# Side-chain changes in a minibinder against an anti-sigma factor antagonist

A binder at this site must cover exposed hydrocarbon while also accommodating the serines, amides and basic side chains around it. The target was an anti-sigma factor antagonist from an unclassified Spirochaetota bacterium, possibly one domain of the protein, and the binder had 76 residues. All structures and effects on binding described here were predicted by computation, and none was measured.

Target sequence: MEKMDNLDIVQEKKDGIHIVRLDGVLDSSTCMNFGVVFNAIAEKSELLLILDLKKLKYINSVGIGTIVSNIRKIQNADGKACFYQVSDEVKHVFDLTGLSNIFFFFDDEASAVNFLSQS

Starting binder: SLEEIRREEVEKVERAAEKLKSPEAAARLKRIAENLLDMYLEELEKEGASLEEIEKKVAELIEDFIVIFEAKLKRQ

The two are predicted to dock like this:
């Protein structure tokens, strides 16, 4: 498999919350790498996740599908996820699909943490 | 064929929408799901995915979205 230089993924855990930071491009060429990282953390019950999109430069419909699949996995395990610092360009893709009305987006970390702390 | 794949997934969406009490929620589910379906089909075809791969991926997408959408309604 070709090494993916177009997506860097950084993980950290803070106060019981997993933060996954995406830097680069999420499309067919990078979605497998995203899936490997996500599967490693998604097996936990009641996962609380912030998906940090601050450095995500581009996403296409295959990338969107990958996110949908992983959000479904988190929800199946009684977890919650939200999105953080999405750019206008990437947000537009969510808007076009209509997913902006389904997913939760925040511009500051405290707001995202507060959302995840509520039932 | 792509047309058969699309029809099958639209039928799944319609069945899920019929279970919803709110006509507005049903309409939103159909609209978002069909937008996702059409965008995903277009991109996978452009990338040269086989019909078998397309069928599997779109079925997963539609099922995953329906589950997410239904979960959102329960929180309201």
């Amino acid at each position: 498999m070709e090494k993916m230089d177009n997506l860097d993924i950084v993980q950290e855990k803070k106060d019981g919350i997993h933060i996954v930071r995406l830097d680069g491009v999420l499309d067919s060429s990078t979605c497998m790498n995203f899936g490997v990282v996500f599967n490693a953390i998604a097996e936990k019950s009641e996962l609380l996740l912030i998906l940090d999109l601050k450095k995500l430069k581009y996403i296409n419909s295959v990338g969107i599908g990958t996110i949908v699949s992983n959000i479904r996995k988190i929800q199946n395990a009684d977890g919650k996820a939200c999105f953080y610092q999405v750019s206008d360009e990437v947000k537009h893709v969510f808007d076009l699909t209509g997913l902006s009305n389904i997913f939760f987006f925040f511009d500051d970390e405290a707001s995202a943490v507060n959302f995840l702390s509520q039932s | 064929s792509l047309e058969e794949i699309r029809r099958e997934e639209v039928e799944k969406v319609e069945r899920a929408a019929e279970k919803l009490k709110s006509p507005e929620a049903a309409a939103r589910l159909k609209r978002i799901a069909e937008n996702l379906l059409d965008m995903y089909l277009e991109e996978l075809e452009k990338e040269g995915a086989s019909l078998e791969e397309i069928e599997k991926k779109v079925a997963e997408l539609i099922e995953d979205f329906i589950v997410i959408f239904e979960a959102k309604l329960k929180r309201q």

Two binder helices formed the interface. Helix 2 ran from the target's Gly98 and Leu99 past Ser61 and Val62 to Ser28, while helix 3 lay against the target's Val68, Arg72 and Ile102. Each trial changed the best binder so far, called the incumbent, and was compared with it.

## The Ser28 edge and the central helix

In trial 1, E47N+L61F made predicted affinity fall sharply. Binder Asn47 kept the hydrogen bond to target Ser28 but lacked the glutamate's charge. Binder Phe61 reached target Gly65 as well as Val68, which the leucine already touched. No lost contact explained the result.

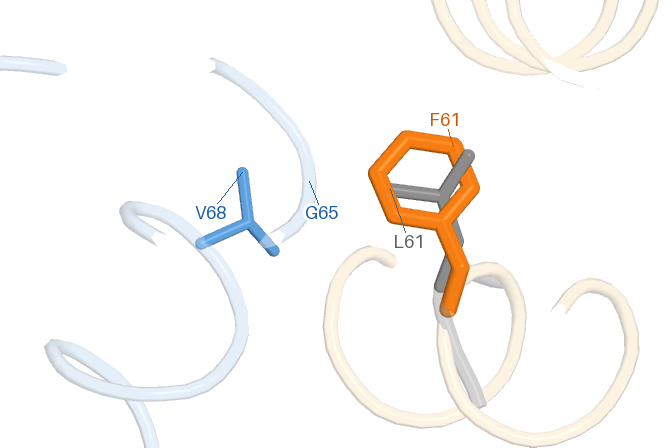
L61F beside target Gly65 and Val68, with the old side chain gray, the new one orange and target residues blue. Each close-up shows one of several predicted models, with close polar atoms joined by dashes; the text follows the consensus of the predictions, so the two can differ.

Trial 2, E47D+I68V+A71E, left predicted affinity about level, and the starting binder remained the incumbent. Binder Asp47 still bonded to target Ser28, and Glu71 lay against target Gln75 as the alanine had. The smaller valine at binder position 68 lost target Val68 but retained Ile71 and Arg72.

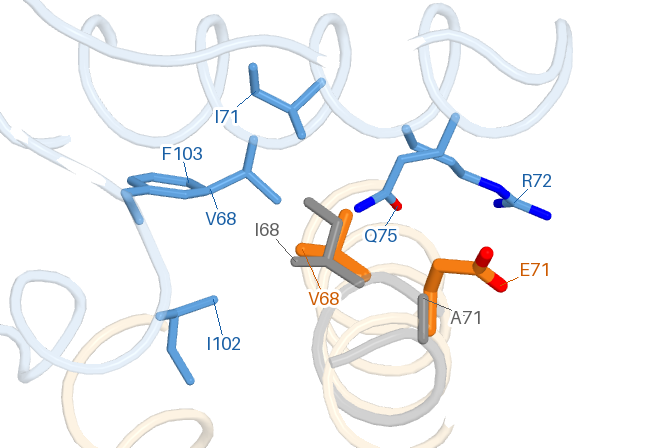
I68V and A71E with target Val68, Ile71, Arg72 and Gln75.

With E43K+D64M in trial 3, the modelled interface deteriorated severely. Binder Glu43 had bonded to target Asn60, and Asp64 had engaged target Ser69 and Arg72. The binder now sat differently, with Lys43 bonded to the backbone of target Asn101 and Met64 only grazing the neighbouring loop. The original polar contacts may have helped set its orientation.

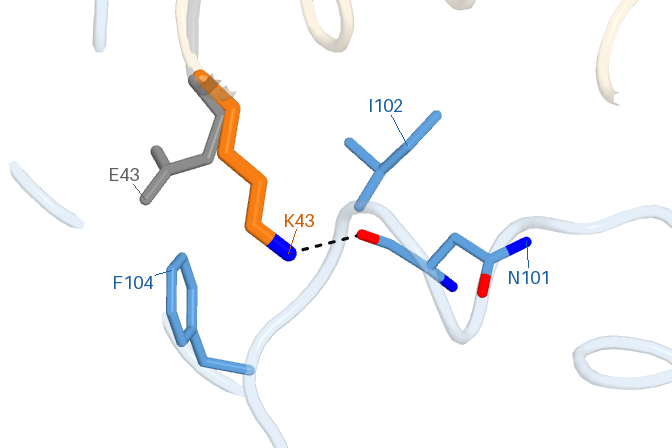
E43K near target Asn101, Ile102 and Phe104, with the old binder laid onto the new pose.

## The Gly98–Ile102 patch and its surroundings

Predicted affinity fell in trial 4, I32T+E43S+F65I. Binder Thr32 exchanged nonpolar contact with target Gly98 and Ile102 for hydrogen bonds to the Gly98 backbone and Asn101. Binder Ser43 bonded to target Ser61 instead of Asn60, and Ile65 touched target Ile102 instead of Leu99. The new bonds may not have repaid the disruption, which included the loss of those from binder Met39 and Asp64.

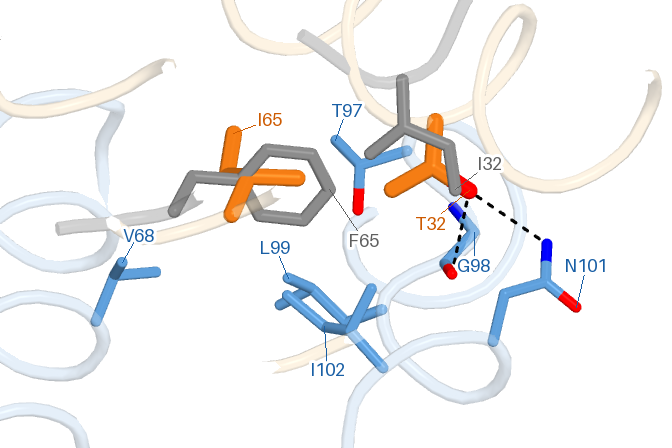
I32T and F65I with target Gly98, Leu99, Asn101 and Ile102.

Trial 5, L36F+Y40R+K72R, brought a large fall in predicted affinity, and the binder could not be placed reliably. Binder Leu36 had covered target Thr97 and Leu99, Tyr40 had covered Ser61, Val62 and Gly65, and Lys72 had touched Ile102. Added bulk at 36 or charge at 40 could have disturbed close packing, but no dependable structure showed this.

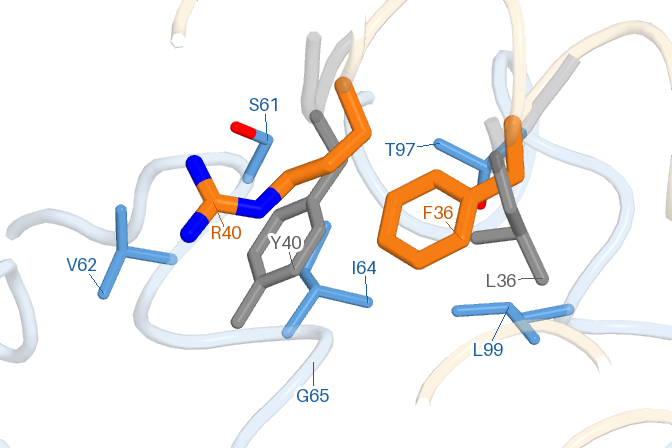
L36F and Y40R with target Ser61, Val62, Gly65, Thr97 and Leu99.

In trial 6, E43Q+I68V+K72R improved the modelled interface and became the incumbent. Binder Gln43 rested on target Val62 without the former bond to Asn60, and binder Val68 again lost target Val68. Binder Arg72 kept the lysine's contact with target Ile102, added a bond to its backbone and reached Phe104. Binder Arg75 also met the like-charged target Lys80. No single change could be credited.

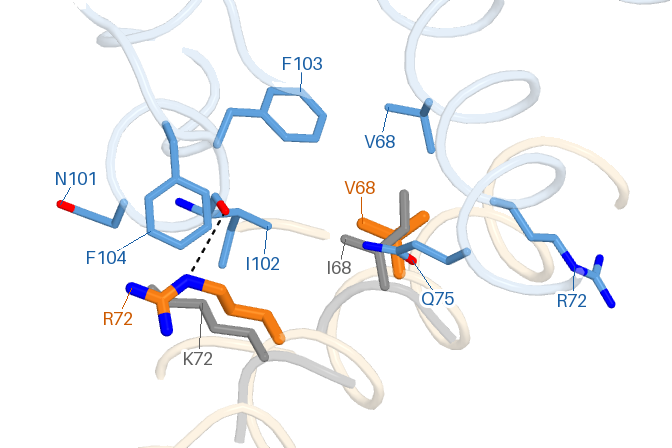
I68V and K72R with target Val68, Arg72, Ile102 and Phe104.

## The rim of the site

R28Y+E47M, in trial 7, lowered predicted affinity steeply. Binder Tyr28 packed against target Asn101 and bonded to it, whereas the arginine had only brushed it. Binder Met47 touched target Ser28 but lost the hydrogen bond. Putting a nonpolar side chain beside that hydroxyl was a plausible cost.

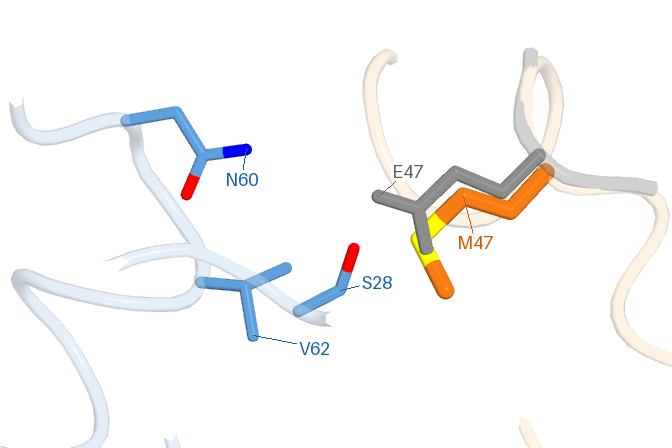
E47M with target Ser28, Asn60 and Val62.

Trial 8, R28Q+V68I+R75Q, made no appreciable difference to the modelled interface and was not retained. Binder Gln28 stayed peripheral, Ile68 regained target Val68, and Gln75 removed the like-charge pairing with target Lys80. As in trial 2, binder position 68 seemed to accept either branched side chain.

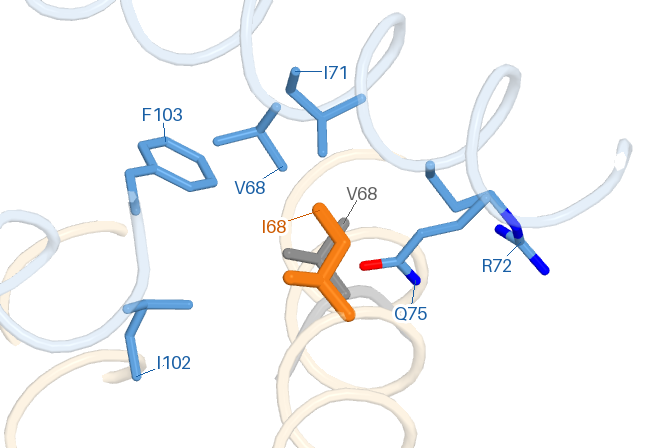
V68I with target Val68, Ile71 and Arg72.

The modelled interface deteriorated with Q43S+E63D in trial 9. Binder Ser43 scarcely reached target Val62, on which the glutamine had rested, and Asp63 lost the glutamate's salt bridge to target Arg72. Both replacements were apparently too short to maintain those contacts.

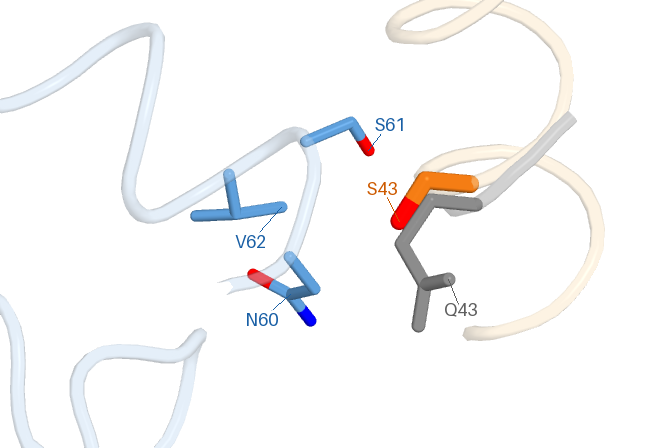
Q43S with target Asn60, Ser61 and Val62.

## The surface around target Arg72

Trial 10 introduced E47Q+D64S, and predicted affinity dropped markedly. Binder Gln47 preserved the bond to target Ser28. Binder Ser64 bonded to target Arg72, but the aspartate's salt bridge there and its bond to Ser69 were gone. Both changes removed a negative charge, and either could have mattered.

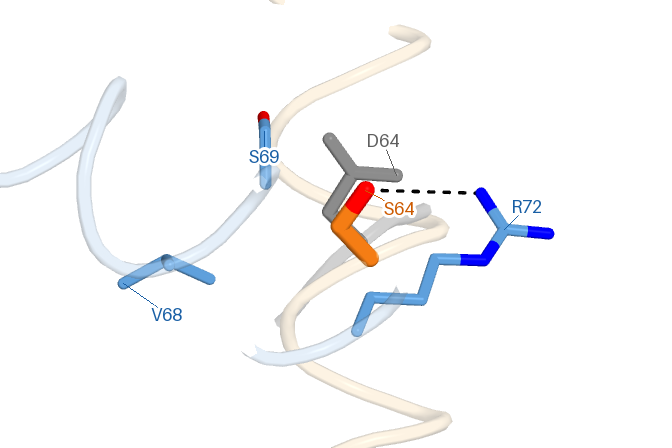
D64S with target Val68, Ser69 and Arg72.

In trial 11, M39E+E47K+V68Y caused a severe deterioration of the modelled interface, leaving no trustworthy arrangement. The changes put a charge where binder Met39 had covered target Ser61 and Thr97, reversed the charge facing target Ser28, and placed a large ring where valine had met target Ile71 and Arg72. Their separate effects were unresolved.

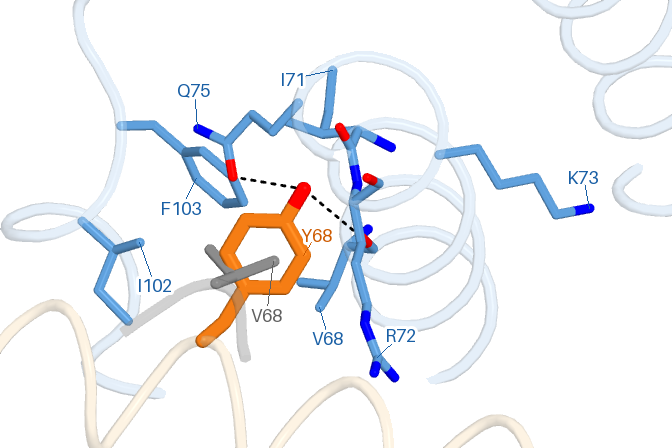
V68Y with target Val68, Ile71 and Arg72.

Predicted affinity held steady in trial 12, P23E+A25P+R72K, so the incumbent stayed. Binder positions 23 and 25 made no lasting target contact before or after. Binder Lys72 still touched target Ile102 but lost the backbone bond and Phe104, suggesting that the arginine's extra contacts were dispensable.

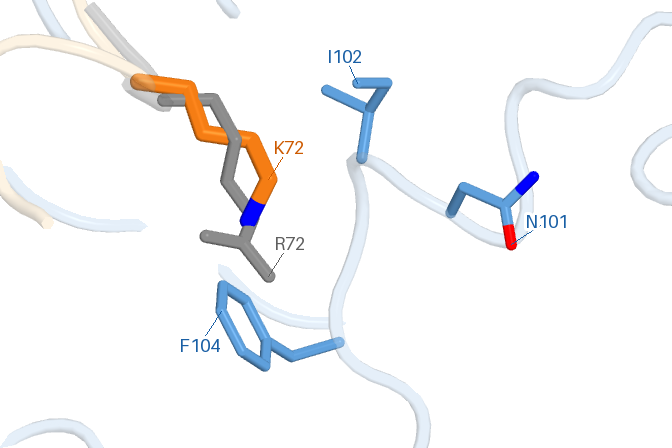
R72K with target Asn101, Ile102 and Phe104.

With N35K+V67G in trial 13, predicted affinity rose, and both changes were carried forward. Binder Lys35, like the asparagine, only skimmed target Leu96 and Thr97. At binder position 67, valine's packing on target Arg72 gave way to a hydrogen bond from the glycine backbone. Binder Leu61 regained target Val68 and Arg75 reached target Phe115, although Glu63 and Asp64 lost their salt bridges. Glycine usually destabilizes a helix, but here it may have let the target arginine approach the backbone.

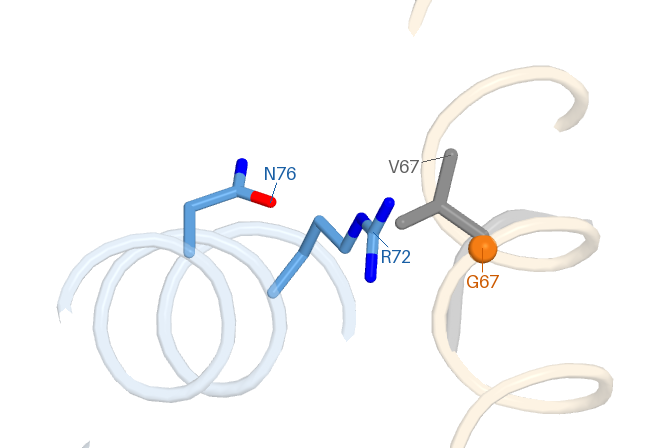
V67G with target Arg72 and Asn76.

## The Ile102 and Asn60 ends of the interface

Trial 14, E47D+E60N+R72F, improved the modelled interface and supplied a new incumbent. Binder Asp47 kept the bond to target Ser28, and binder position 60 remained out of steady contact. Binder Phe72 packed on target Ile102 without the arginine's other contacts. Binder Ile32 shifted from target Ile102 to Leu99, while Leu61 gained target Gly65 and Val68 gained target Phe103. Better nonpolar packing was a possible cause.

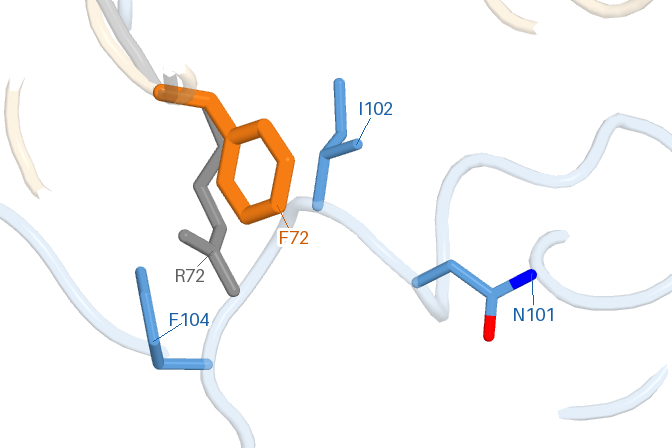
R72F with target Asn101, Ile102 and Phe104.

D47E+G67V+F72K lowered predicted affinity in trial 15. Binder Glu47 still bonded to target Ser28, but Val67 replaced the backbone bond to target Arg72 with packing. Binder Lys72 bonded to the target Ile102 backbone instead of packing on that residue. Binder Leu61 lost its contacts and Val68 lost target Phe103, which a restored salt bridge from Glu63 apparently did not offset.

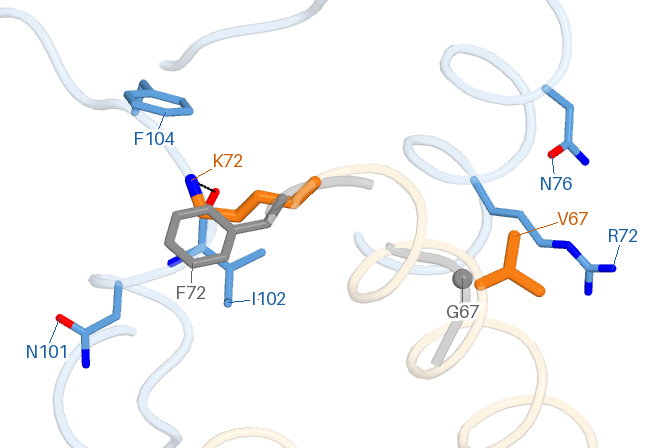
F72K and G67V with target Arg72, Asn76 and Ile102.

In trial 16, L36H+Q43E produced a large drop in predicted affinity. Binder His36 still touched target Leu99 but traded packing on Thr97 for a bond to its backbone. Binder Glu43 kept target Val62 and bonded to Asn60, as it had at the start. Since glutamate had been accommodated there before, the polar histidine on a nonpolar patch was the likelier liability.

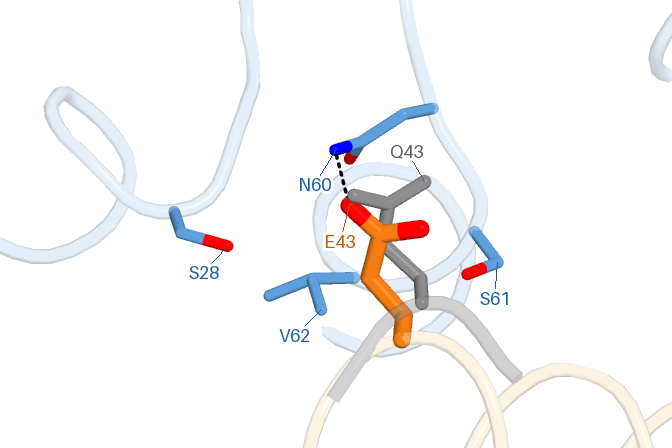
Q43E with target Asn60, Ser61 and Val62.

## What the predictions favor at this site

The best binder came from trial 14 and carried N35K+E43Q+E47D+E60N+V67G+I68V+K72F. Its predicted affinity was far above that of the start, and its interface was modelled with confidence.

Final binder: SLEEIRREEVEKVERAAEKLKSPEAAARLKRIAEKLLDMYLEQLEKDGASLEEIEKKVANLIEDFIGVFEAFLKRQ

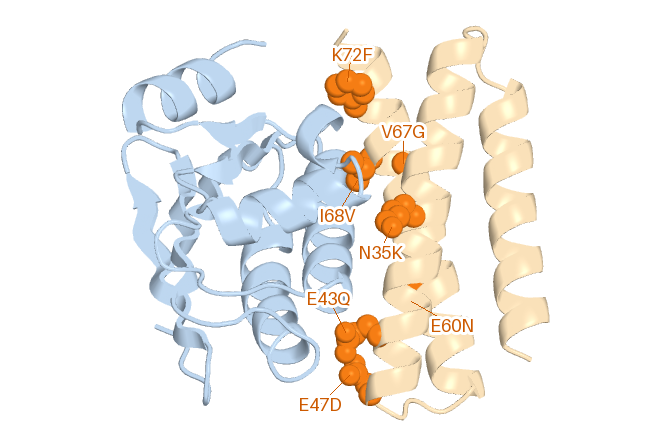
The final complex, with the target pale blue, the binder pale orange and side chains that differ from the start shown as orange spheres.

Because changes always came in groups, preferences at single positions remained inferences. The predictions favored nonpolar cover for target Thr97–Leu99 and Ile102, supplied by binder Ile32, Leu36, Met39, Phe65, Phe69 and Phe72. Binder Tyr40, Gln43 and Leu44 covered target Val62, while Leu61 lay on the target's central helix. Valine or isoleucine suited binder position 68.

Among polar contacts, the predictions favored an acid at binder position 47 facing target Ser28, and Asp64 facing target Ser69. Glycine at binder position 67 offered its backbone to target Arg72, and salt bridges to that arginine appeared optional.

The changes to avoid, on the same predictions, were loss of the acid at binder position 47 or 64, serine or lysine at 43, polar replacements at 32, 36, 39 or 40, and aromatic rings at 36, 61 or 68. Additional hydrogen bonds generally did not help the modelled interface when they displaced nonpolar packing around target Gly98 and Ile102.